The target is a catechol 2,3-dioxygenase-like lactoylglutathione lyase family enzyme from Actinoplanes.

Target sequence: MRIRRISWLGVKTDSYQETRDFFADVAGLDVAYEKPDFAVFRMADGDLLEVFGPDADDPPEQFAAEKVVAGLLVDDIDEATATLRAAGIELLGPQQSGSDGYRWQHFRLPDGKVFELSTGPGAD

Starting nanobody (VHH), numbered sequentially along the chain: EVQLLESGGGEVQPGGSLRLSCAASGFTFSSSDMSWYRQAPGKQREWVSTIDENGITSYAESVKGRFTISRDNAKNTLYLQMSSLRAEDTAVYYCAKPSDGPNSYYRHYRKFQWGQGTLVTVKP

A model of the two together, with the target as the first chain:
Amino acid sequence: MRIRRISWLGVKTDSYQETRDFFADVAGLDVAYEKPDFAVFRMADGDLLEVFGPDADDPPEQFAAEKVVAGLLVDDIDEATATLRAAGIELLGPQQSGSDGYRWQHFRLPDGKVFELSTGPGAD
Amino acid sequence: EVQLLESGGGEVQPGGSLRLSCAASGFTFSSSDMSWYRQAPGKQREWVSTIDENGITSYAESVKGRFTISRDNAKNTLYLQMSSLRAEDTAVYYCAKPSDGPNSYYRHYRKFQWGQGTLVTVKP
Repeated sequence: MRIRRISWLGVKTDSYQETRDFFADVAGLDVAYEKPDFAVFRMADGDLLEVFGPDADDPPEQFAAEKVVAGLLVDDIDEATATLRAAGIELLGPQQSGSDGYRWQHFRLPDGKVFELSTGPGAD
Repeated sequence: EVQLLESGGGEVQPGGSLRLSCAASGFTFSSSDMSWYRQAPGKQREWVSTIDENGITSYAESVKGRFTISRDNAKNTLYLQMSSLRAEDTAVYYCAKPSDGPNSYYRHYRKFQWGQGTLVTVKP
């Protein structure tokens, strides 16, 4: 298993507007996408930061307890998933894929923290 | 296969109005968030507006009060009504949707499918 980099960072917050305004106005990040209770910011080098409020449509239940989540880019997600499974790491839901070949798998560390493995177009 | 086809661009005087259209096919339009982006010469692509599947809208601060995003799910068409146009609104305008995925929180908002763009020029 080879993790290449952190591909994205997500922050869940009970104080959406304050957090969103911090990244937009104080940190000066460009807004890449926004809808109620959810924003995506683009950093200067193209990395993404996502902010989720309490009314966002989309934290899956497996992330309900997490305040910070991250995507980890791997070269081979099937090999990486097999490595995690052989180590007894809990895989959350099935491996998912988008229409363009982007694939991801959520997993839970022994201490309960949840991360995403990802690979394919857009993750690199 | 997803296709997004923008139209309605052109030249306009400052203070003028234009209506952009985006004809969509190859996906379930009514279940997708839809967005407008723009790219001025020599600049990065900039988010302009989003309308979600329930019709809730969000706008970049630079266009709020001047632009109105709307959708017609029966015609699979996204619109951008632009008014009070300024020189800084000169750009190629792109219709966009998040790539398909199981939820918008992960994959969609880092990868978009784009139209070819339509040029809006606000003359000095």

All structures and binding changes described here are computed predictions, not measurements.

## Mutant 1: Asp100Thr and Arg110Tyr

Both substitutions lie in the binder's CDR3. Asp100 grazes target Gly98 and Ser99, while Arg110 packs against target Trp8, Leu48 and Tyr102, hydrogen-bonds to Tyr102 and forms a salt bridge with Glu116. The variant's predicted engagement with the target fades, so the starting design remains the current lead. No reliable pose emerges. Losing the salt bridge may contribute, but the substitutions cannot be judged separately.

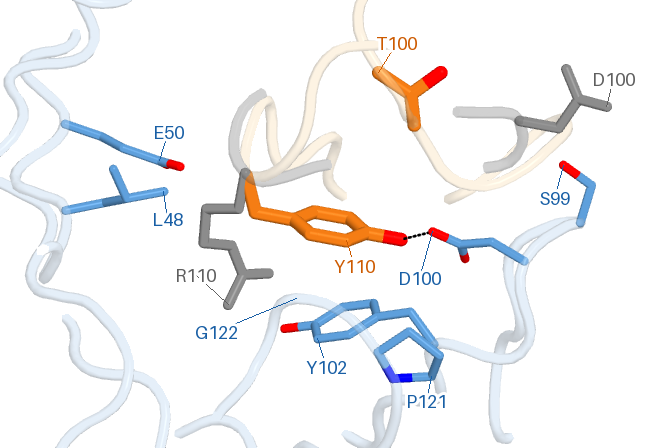
Arg110Tyr and Asp100Thr, with old side chains in gray, new ones in orange and target residues, including Leu48, Ser99 and Tyr102, in blue. Each close-up shows one of several predicted models, with close polar atoms joined by dashes; only those that persist from model to model count as bonds in the text.

## Mutant 2: Asn103Ser

Asn103, in CDR3, has no consistent contact with the target. With Asn103Ser installed, the nanobody is expected to be an equivalent binder, and the lead is unchanged. Serine also finds no steady partner, which probably explains the tolerance, although binder Tyr106 loses contact with target His106.

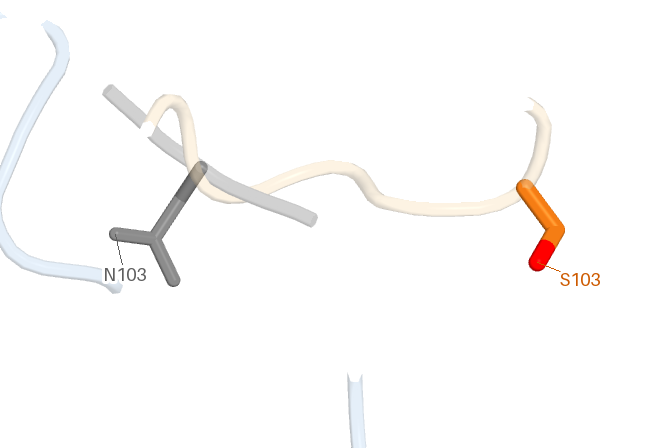
Asn103Ser, with the old binder overlaid on the new pose and no target residue close enough to draw.

## Mutant 3: Tyr106Thr and Arg110Tyr

CDR3's Tyr106 rests against target Trp8, Pro60 and His106, and Arg110 reaches target Trp8, Leu48, Tyr102 and Glu116. Predicted affinity stays about the same, and neither substitution is kept. Thr106 retains only target Trp8, and Tyr110 only target Leu48, so the contacts do not explain the tolerance. The result hints that Asp100Thr was the costly change in mutant 1, though Thr106 could be compensating here.

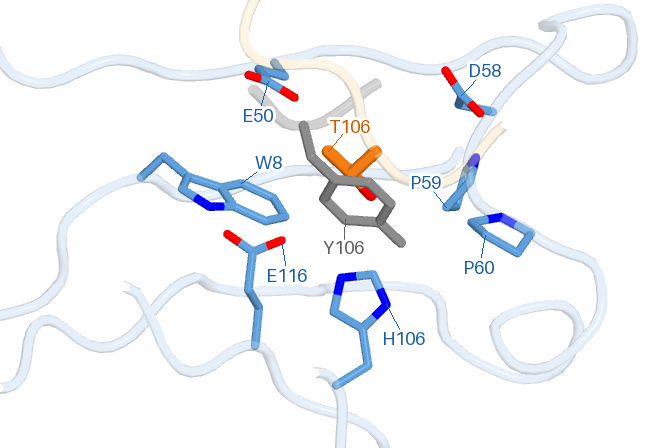
Tyr106Thr beside target Trp8, Pro59, Pro60 and His106.

## Mutant 4: Ile56Leu and Phe112Tyr

Ile56 in CDR2 touches target Pro36, and Phe112 in CDR3 lies against target Tyr33. Modelled engagement weakens, and the lead stands. The complex is too uncertain for its contacts to be read. Both substitutions are conservative, but even a shifted branch or an added hydroxyl can disturb close packing.

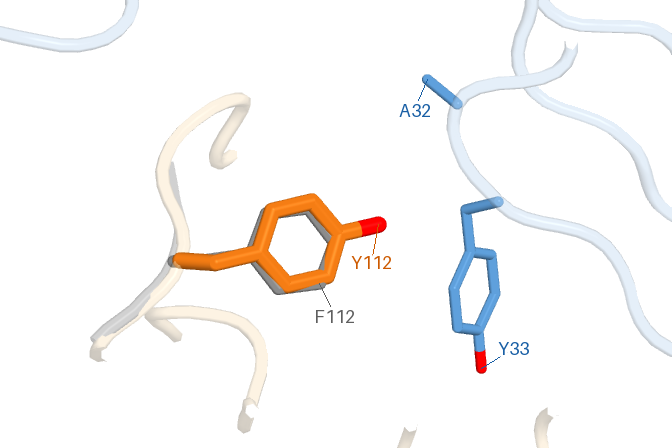
Phe112Tyr with target Ala32 and Tyr33.

## Mutant 5: Lys111Ser

Lys111 in CDR3 contacts target Asp100 and Gly122, forming a salt bridge with the aspartate. With Lys111Ser, the nanobody is predicted to be a superior binder and becomes the current lead. Ser111 hydrogen-bonds to target Asp100 and packs against target Tyr102. A short polar group may serve better here because a lysine salt bridge must pay for shedding water and ordering a long side chain.

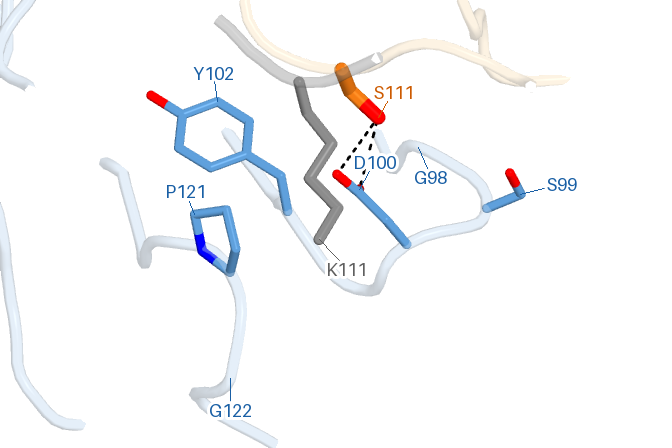
Lys111Ser among target Asp100, Tyr102 and Gly122.

## Mutant 6: Tyr105Leu and Arg110Gly

In the lead's CDR3, Tyr105 rests on target Pro60, while Arg110 contacts target Leu48 and Tyr102 and hydrogen-bonds to the latter. Predicted affinity goes down, and the pair is dropped. Leu105 reaches target Trp8, Phe52, Pro59 and Phe63, but Gly110 only brushes target Leu48 and Gly122. The missing side chain and glycine's flexibility may outweigh the new packing.

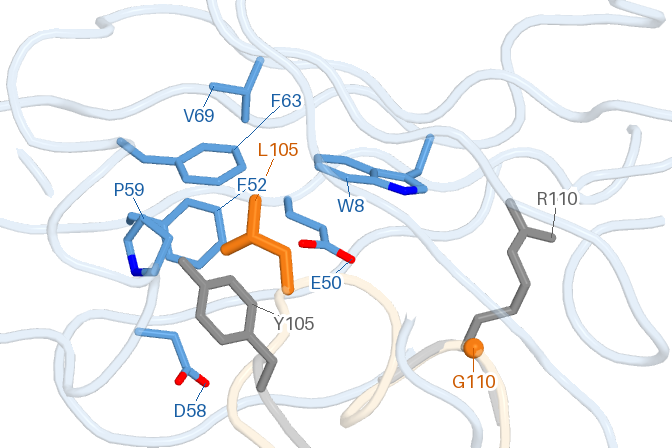
Tyr105Leu and Arg110Gly, with the old binder overlaid on the new pose near target Trp8, Phe52, Pro59 and Phe63.

## Mutant 7: Ile56Leu and Tyr106Phe

Binder Ile56 sits against target Pro36, and binder Tyr106 against target Pro59, Pro60 and His106. Engagement is predicted to intensify, and both substitutions enter the current lead.

Leu56 keeps the proline contact. Phe106 packs against target Pro59 and His106 and makes a backbone hydrogen bond to Asp58. Binder Tyr105 gains contact with target Pro94 and a backbone hydrogen bond to Gln96, and binder Ser58 meets target Lys35. CDR3 seems better seated, though this pair alone cannot assign the credit.

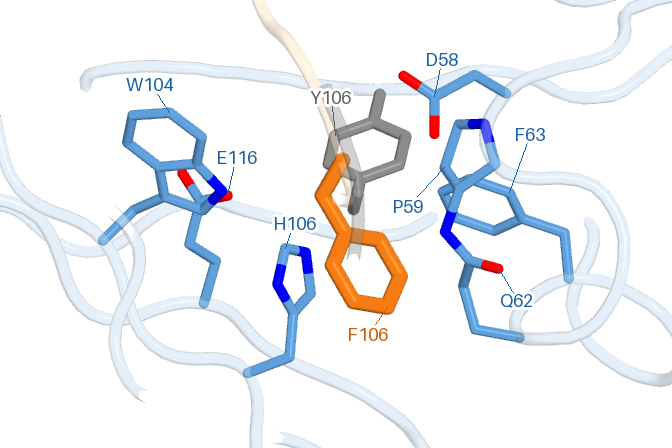
Tyr106Phe with target Asp58, Pro59, Phe63 and His106.

## Mutant 8: Asp33Ile and Asp52Glu

Asp33 in CDR1 hydrogen-bonds to target Tyr33 and forms a salt bridge with target Lys35. Asp52 in CDR2 skims target Pro36. With both replaced, the nanobody is expected to be a far inferior binder, so the lead is retained. It cannot be placed reliably on the target. Isoleucine can make neither of Asp33's polar interactions, a plausible cause, although the longer Glu52 may also interfere.

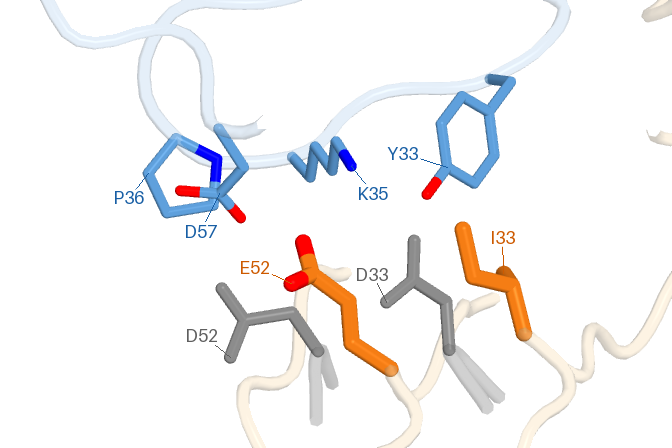
Asp33Ile and Asp52Glu near target Tyr33, Lys35, Pro36 and Asp57.

## Mutant 9: Phe106Tyr

This substitution restores the hydroxyl to binder Phe106, which contacts target Pro59 and His106 and has a backbone hydrogen bond to Asp58. Predicted affinity falls, and the lead keeps phenylalanine. Tyr106 lies against target Gln96 and His106. Some packing is gained elsewhere, but binder Tyr105 loses backbone hydrogen bonds to target Gln96 and Trp104, and binder His108 loses its hydrogen bond to target Glu50. With these neighbors, the hydroxyl appears to shift the loop unfavorably, suggesting that Phe106 helped mutant 7.

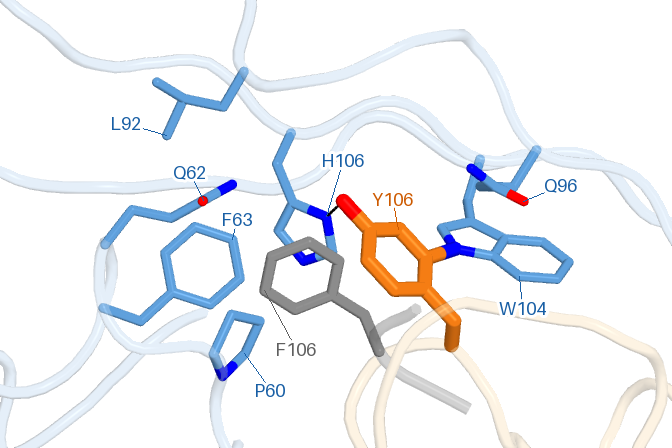
Phe106Tyr with target Gln96, Trp104 and His106.

## Mutant 10: Thr50Ile and Arg107Gly

Thr50 in CDR2 packs against target Tyr33 and hydrogen-bonds to the backbone of target Glu34. Arg107 in CDR3 makes a backbone hydrogen bond to target Asp58 and sits near the like-charged target Lys35. Computed engagement fades sharply, and the pair is set aside. No dependable pose is found. Any relief of repulsion is probably outweighed by losing the threonine hydroxyl, loosening the loop, or both.

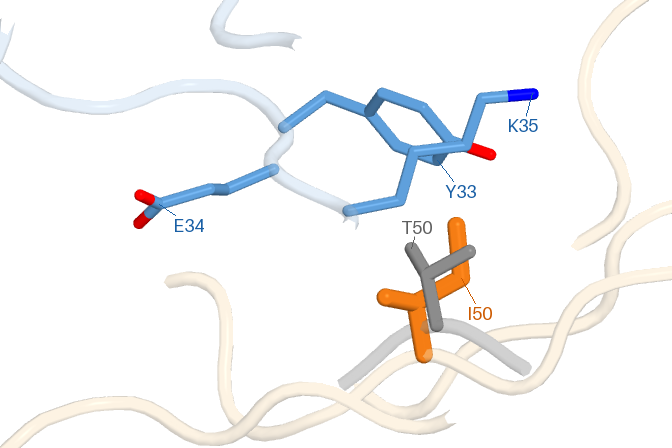
Thr50Ile beside target Tyr33, Glu34 and Lys35.

## Mutant 11: Phe106Tyr and Tyr109Leu

Binder Phe106 contacts target Asp58, Pro59 and His106. Farther along CDR3, Tyr109 packs against target Tyr33 and Phe38 and hydrogen-bonds to Lys35. With both substitutions installed, the nanobody is predicted to be a far superior binder and becomes the current lead.

Tyr106 now occupies a largely hydrophobic pocket formed by target Trp8, Gly10, Phe52, Pro59, Phe63, Val69 and His106. Leu109 keeps target Tyr33 and Phe38, adds Val40 and makes a backbone hydrogen bond to Glu50. Binder Asn103 gains a hydrogen bond to target Gln96, while the losses include binder Asp33's bond to target Tyr33.

This variant differs from mutant 9 only by Tyr109Leu, so leucine makes the difference between them. Its smaller side chain may let the loop settle and Tyr106 enter the pocket. A residue's value can thus depend on its neighbors.

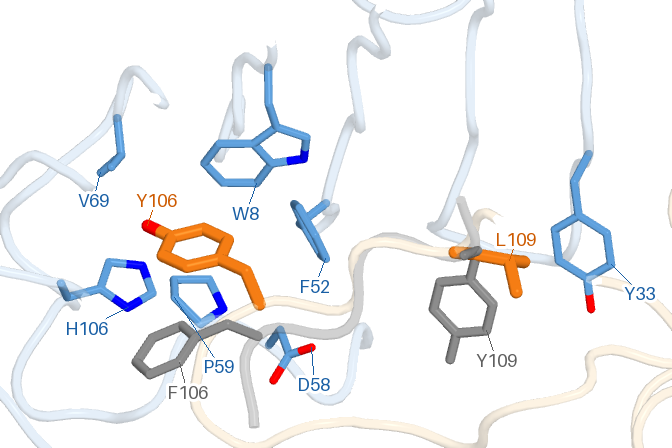
Phe106Tyr and Tyr109Leu with target Trp8, Tyr33, Phe52, Pro59, Val69 and His106.

## Mutant 12: His108Val

His108 in CDR3 nestles among target Trp8, Tyr102, Trp104 and Glu116, with a hydrogen bond to Glu116 and a backbone hydrogen bond to Glu50. Predicted affinity drops steeply, and histidine stays. Val108 touches target Trp8, Leu48, Glu50 and Tyr102 but lacks those bonds and the Trp104 contact. The site seems to favor a flat ring that can also satisfy an acidic partner.

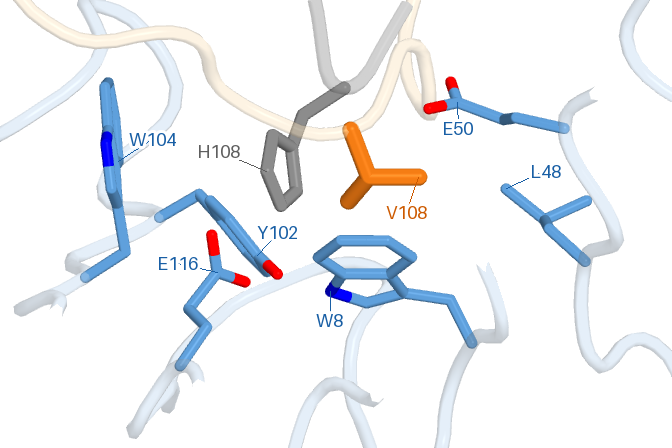
His108Val among target Trp8, Glu50, Tyr102, Trp104 and Glu116.

## Mutant 13: Ser104Asp and Tyr106Pro

CDR3's Ser104 lightly touches target Asp58 and Pro60, while Tyr106 fills the hydrophobic pocket. Predicted engagement weakens greatly, leaving the lead unchanged. Pro106 merely grazes target Phe38. Asp104 contacts target Gly98 and hydrogen-bonds to Ser99, interactions that binder Asp100 loses. The loop appears to rearrange, probably because proline restricts the backbone and cannot replace an aromatic ring, though the new aspartate may contribute.

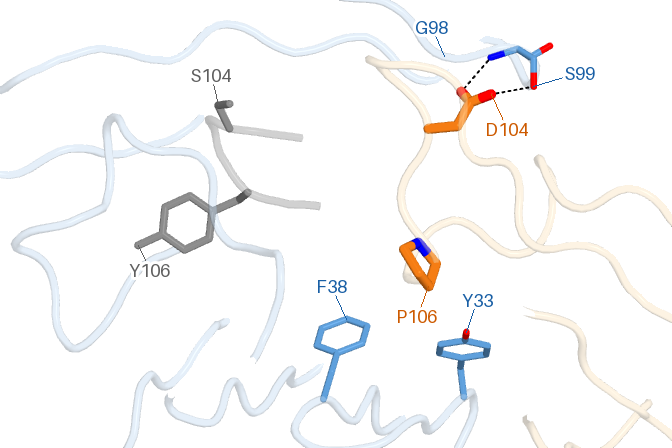
Tyr106Pro and Ser104Asp, with the old binder overlaid on the new pose near target Tyr33, Phe38, Gly98 and Ser99.

## Mutant 14: Leu56Asn and Asp100Asn

Binder Leu56 now only brushes target Pro36. Binder Asp100 packs against target Gly98 and Ser99 and hydrogen-bonds to that serine's backbone and side chain. With both asparagines installed, the nanobody is expected to be a much poorer binder, and neither is kept. Asn56 packs against target Pro36, but Asn100 scarcely reaches target Ser99. This points to a need for the carboxylate, consistent with mutant 1, although neither mutant isolates position 100.

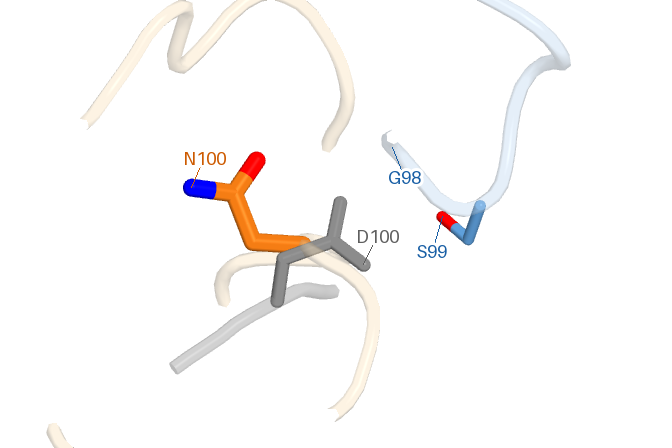
Asp100Asn beside target Gly98 and Ser99.

## Mutant 15: Tyr105Phe and Tyr106Arg

Binder Tyr105 lies against target Phe63, Gly93, Pro94 and Gln96, with a backbone hydrogen bond to Trp104, and binder Tyr106 occupies the pocket. Predicted affinity goes far down, so both tyrosines stay. Phe105 touches only target Phe52, and Arg106 only target Trp8 and Leu48. The cost of burying a charge plausibly keeps arginine out of the pocket, but the effect of removing Tyr105's hydroxyl cannot be separated.

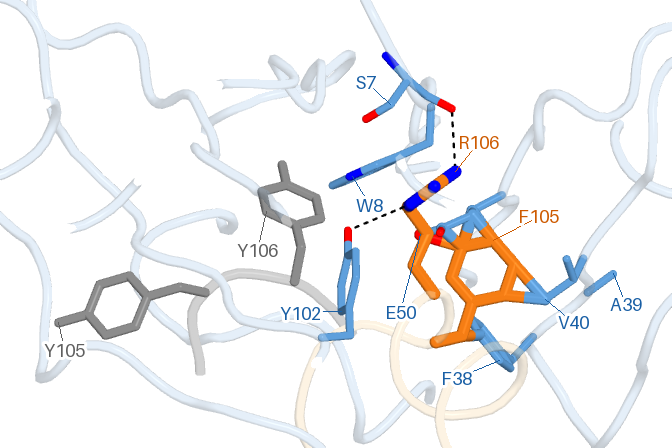
Tyr105Phe and Tyr106Arg, with the old binder overlaid on the new pose near target Trp8, Phe38, Glu50 and Tyr102.

## Mutant 16: Glu53Lys and Arg110Met

Glu53 in CDR2 has no steady target partner, and binder Arg110 rests against target Leu48 and Tyr102. Modelled engagement declines sharply, and the lead holds. Lys53 forms a salt bridge with target Asp57, Met110 keeps only target Leu48, and binder Asp100 loses part of its hold on target Ser99. Mutant 3 tolerated a similar loss at position 110 in an earlier background, so the cause is unclear. A new salt bridge does not guarantee a predicted gain.

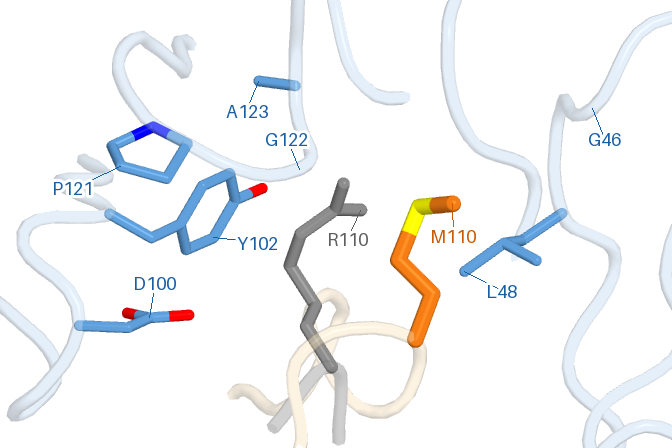
Arg110Met with target Leu48, Tyr102 and Gly122.

## Mutant 17: Thr50Trp and Ser111Asn

Binder Thr50 fits against target Tyr33 and Lys35 while hydrogen-bonding to the Glu34 backbone, and binder Ser111 touches target Asp100. With these substitutions, the nanobody is predicted to be a far inferior binder, and both are discarded. Its placement on the target is uncertain. Tryptophan probably crowds the strand and, like isoleucine in mutant 10, removes the hydroxyl, though Asn111 may share the blame.

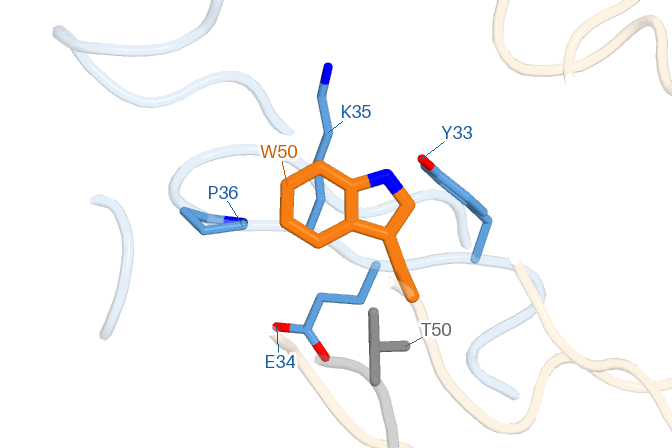
Thr50Trp beside target Tyr33, Glu34, Lys35 and Pro36.

## The resulting design

The best design overall is mutant 11, predicted to bind far better than the start. It carries Ile56Leu, Tyr109Leu and Lys111Ser, with position 106 back at tyrosine.

Final sequence: EVQLLESGGGEVQPGGSLRLSCAASGFTFSSSDMSWYRQAPGKQREWVSTIDENGLTSYAESVKGRFTISRDNAKNTLYLQMSSLRAEDTAVYYCAKPSDGPNSYYRHLRSFQWGQGTLVTVKP

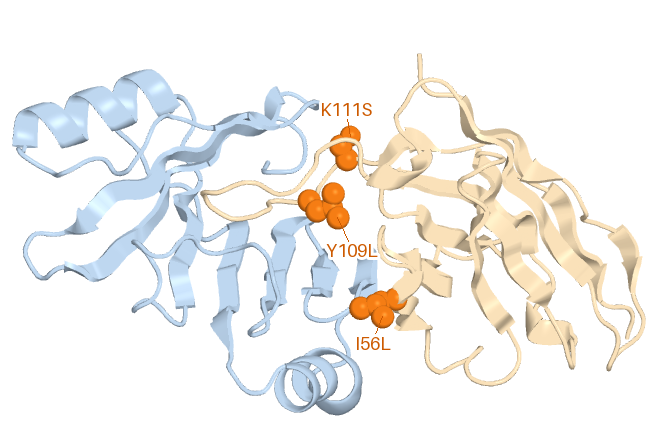
The whole final complex, with the target in pale blue, the binder in pale orange and side chains that differ from the start as orange spheres.

## What this target wants

The predictions favor a CDR3 seated closely against the target's hydrophobic strands. That means an aromatic ring at binder position 106, with tyrosine filling the pocket when a compact leucine occupies 109. Binder Tyr105, Arg107, Arg110 and Phe112 extend the packing. The favored polar groups are binder His108 facing target Glu116, binder Asp100 facing target Ser99, and a small serine at 111 beside target Asp100.

Along the target strand from Val31 to Lys35, the modelled interface uses the binder's acidic Asp33 and small, hydroxyl-bearing Thr50, supported by Ser58 and framework Tyr37 and Trp47. Leu56 is carried along without separate evidence of benefit.

The predictions disfavor valine at binder position 108, lysine at 111 and tyrosine at 109 alongside Tyr106. Less certainly, because the evidence comes from paired substitutions, they argue against proline or arginine at 106, glycine at 107 or 110, larger hydrophobic residues at 50, and removing the carboxylates at 33 and 100.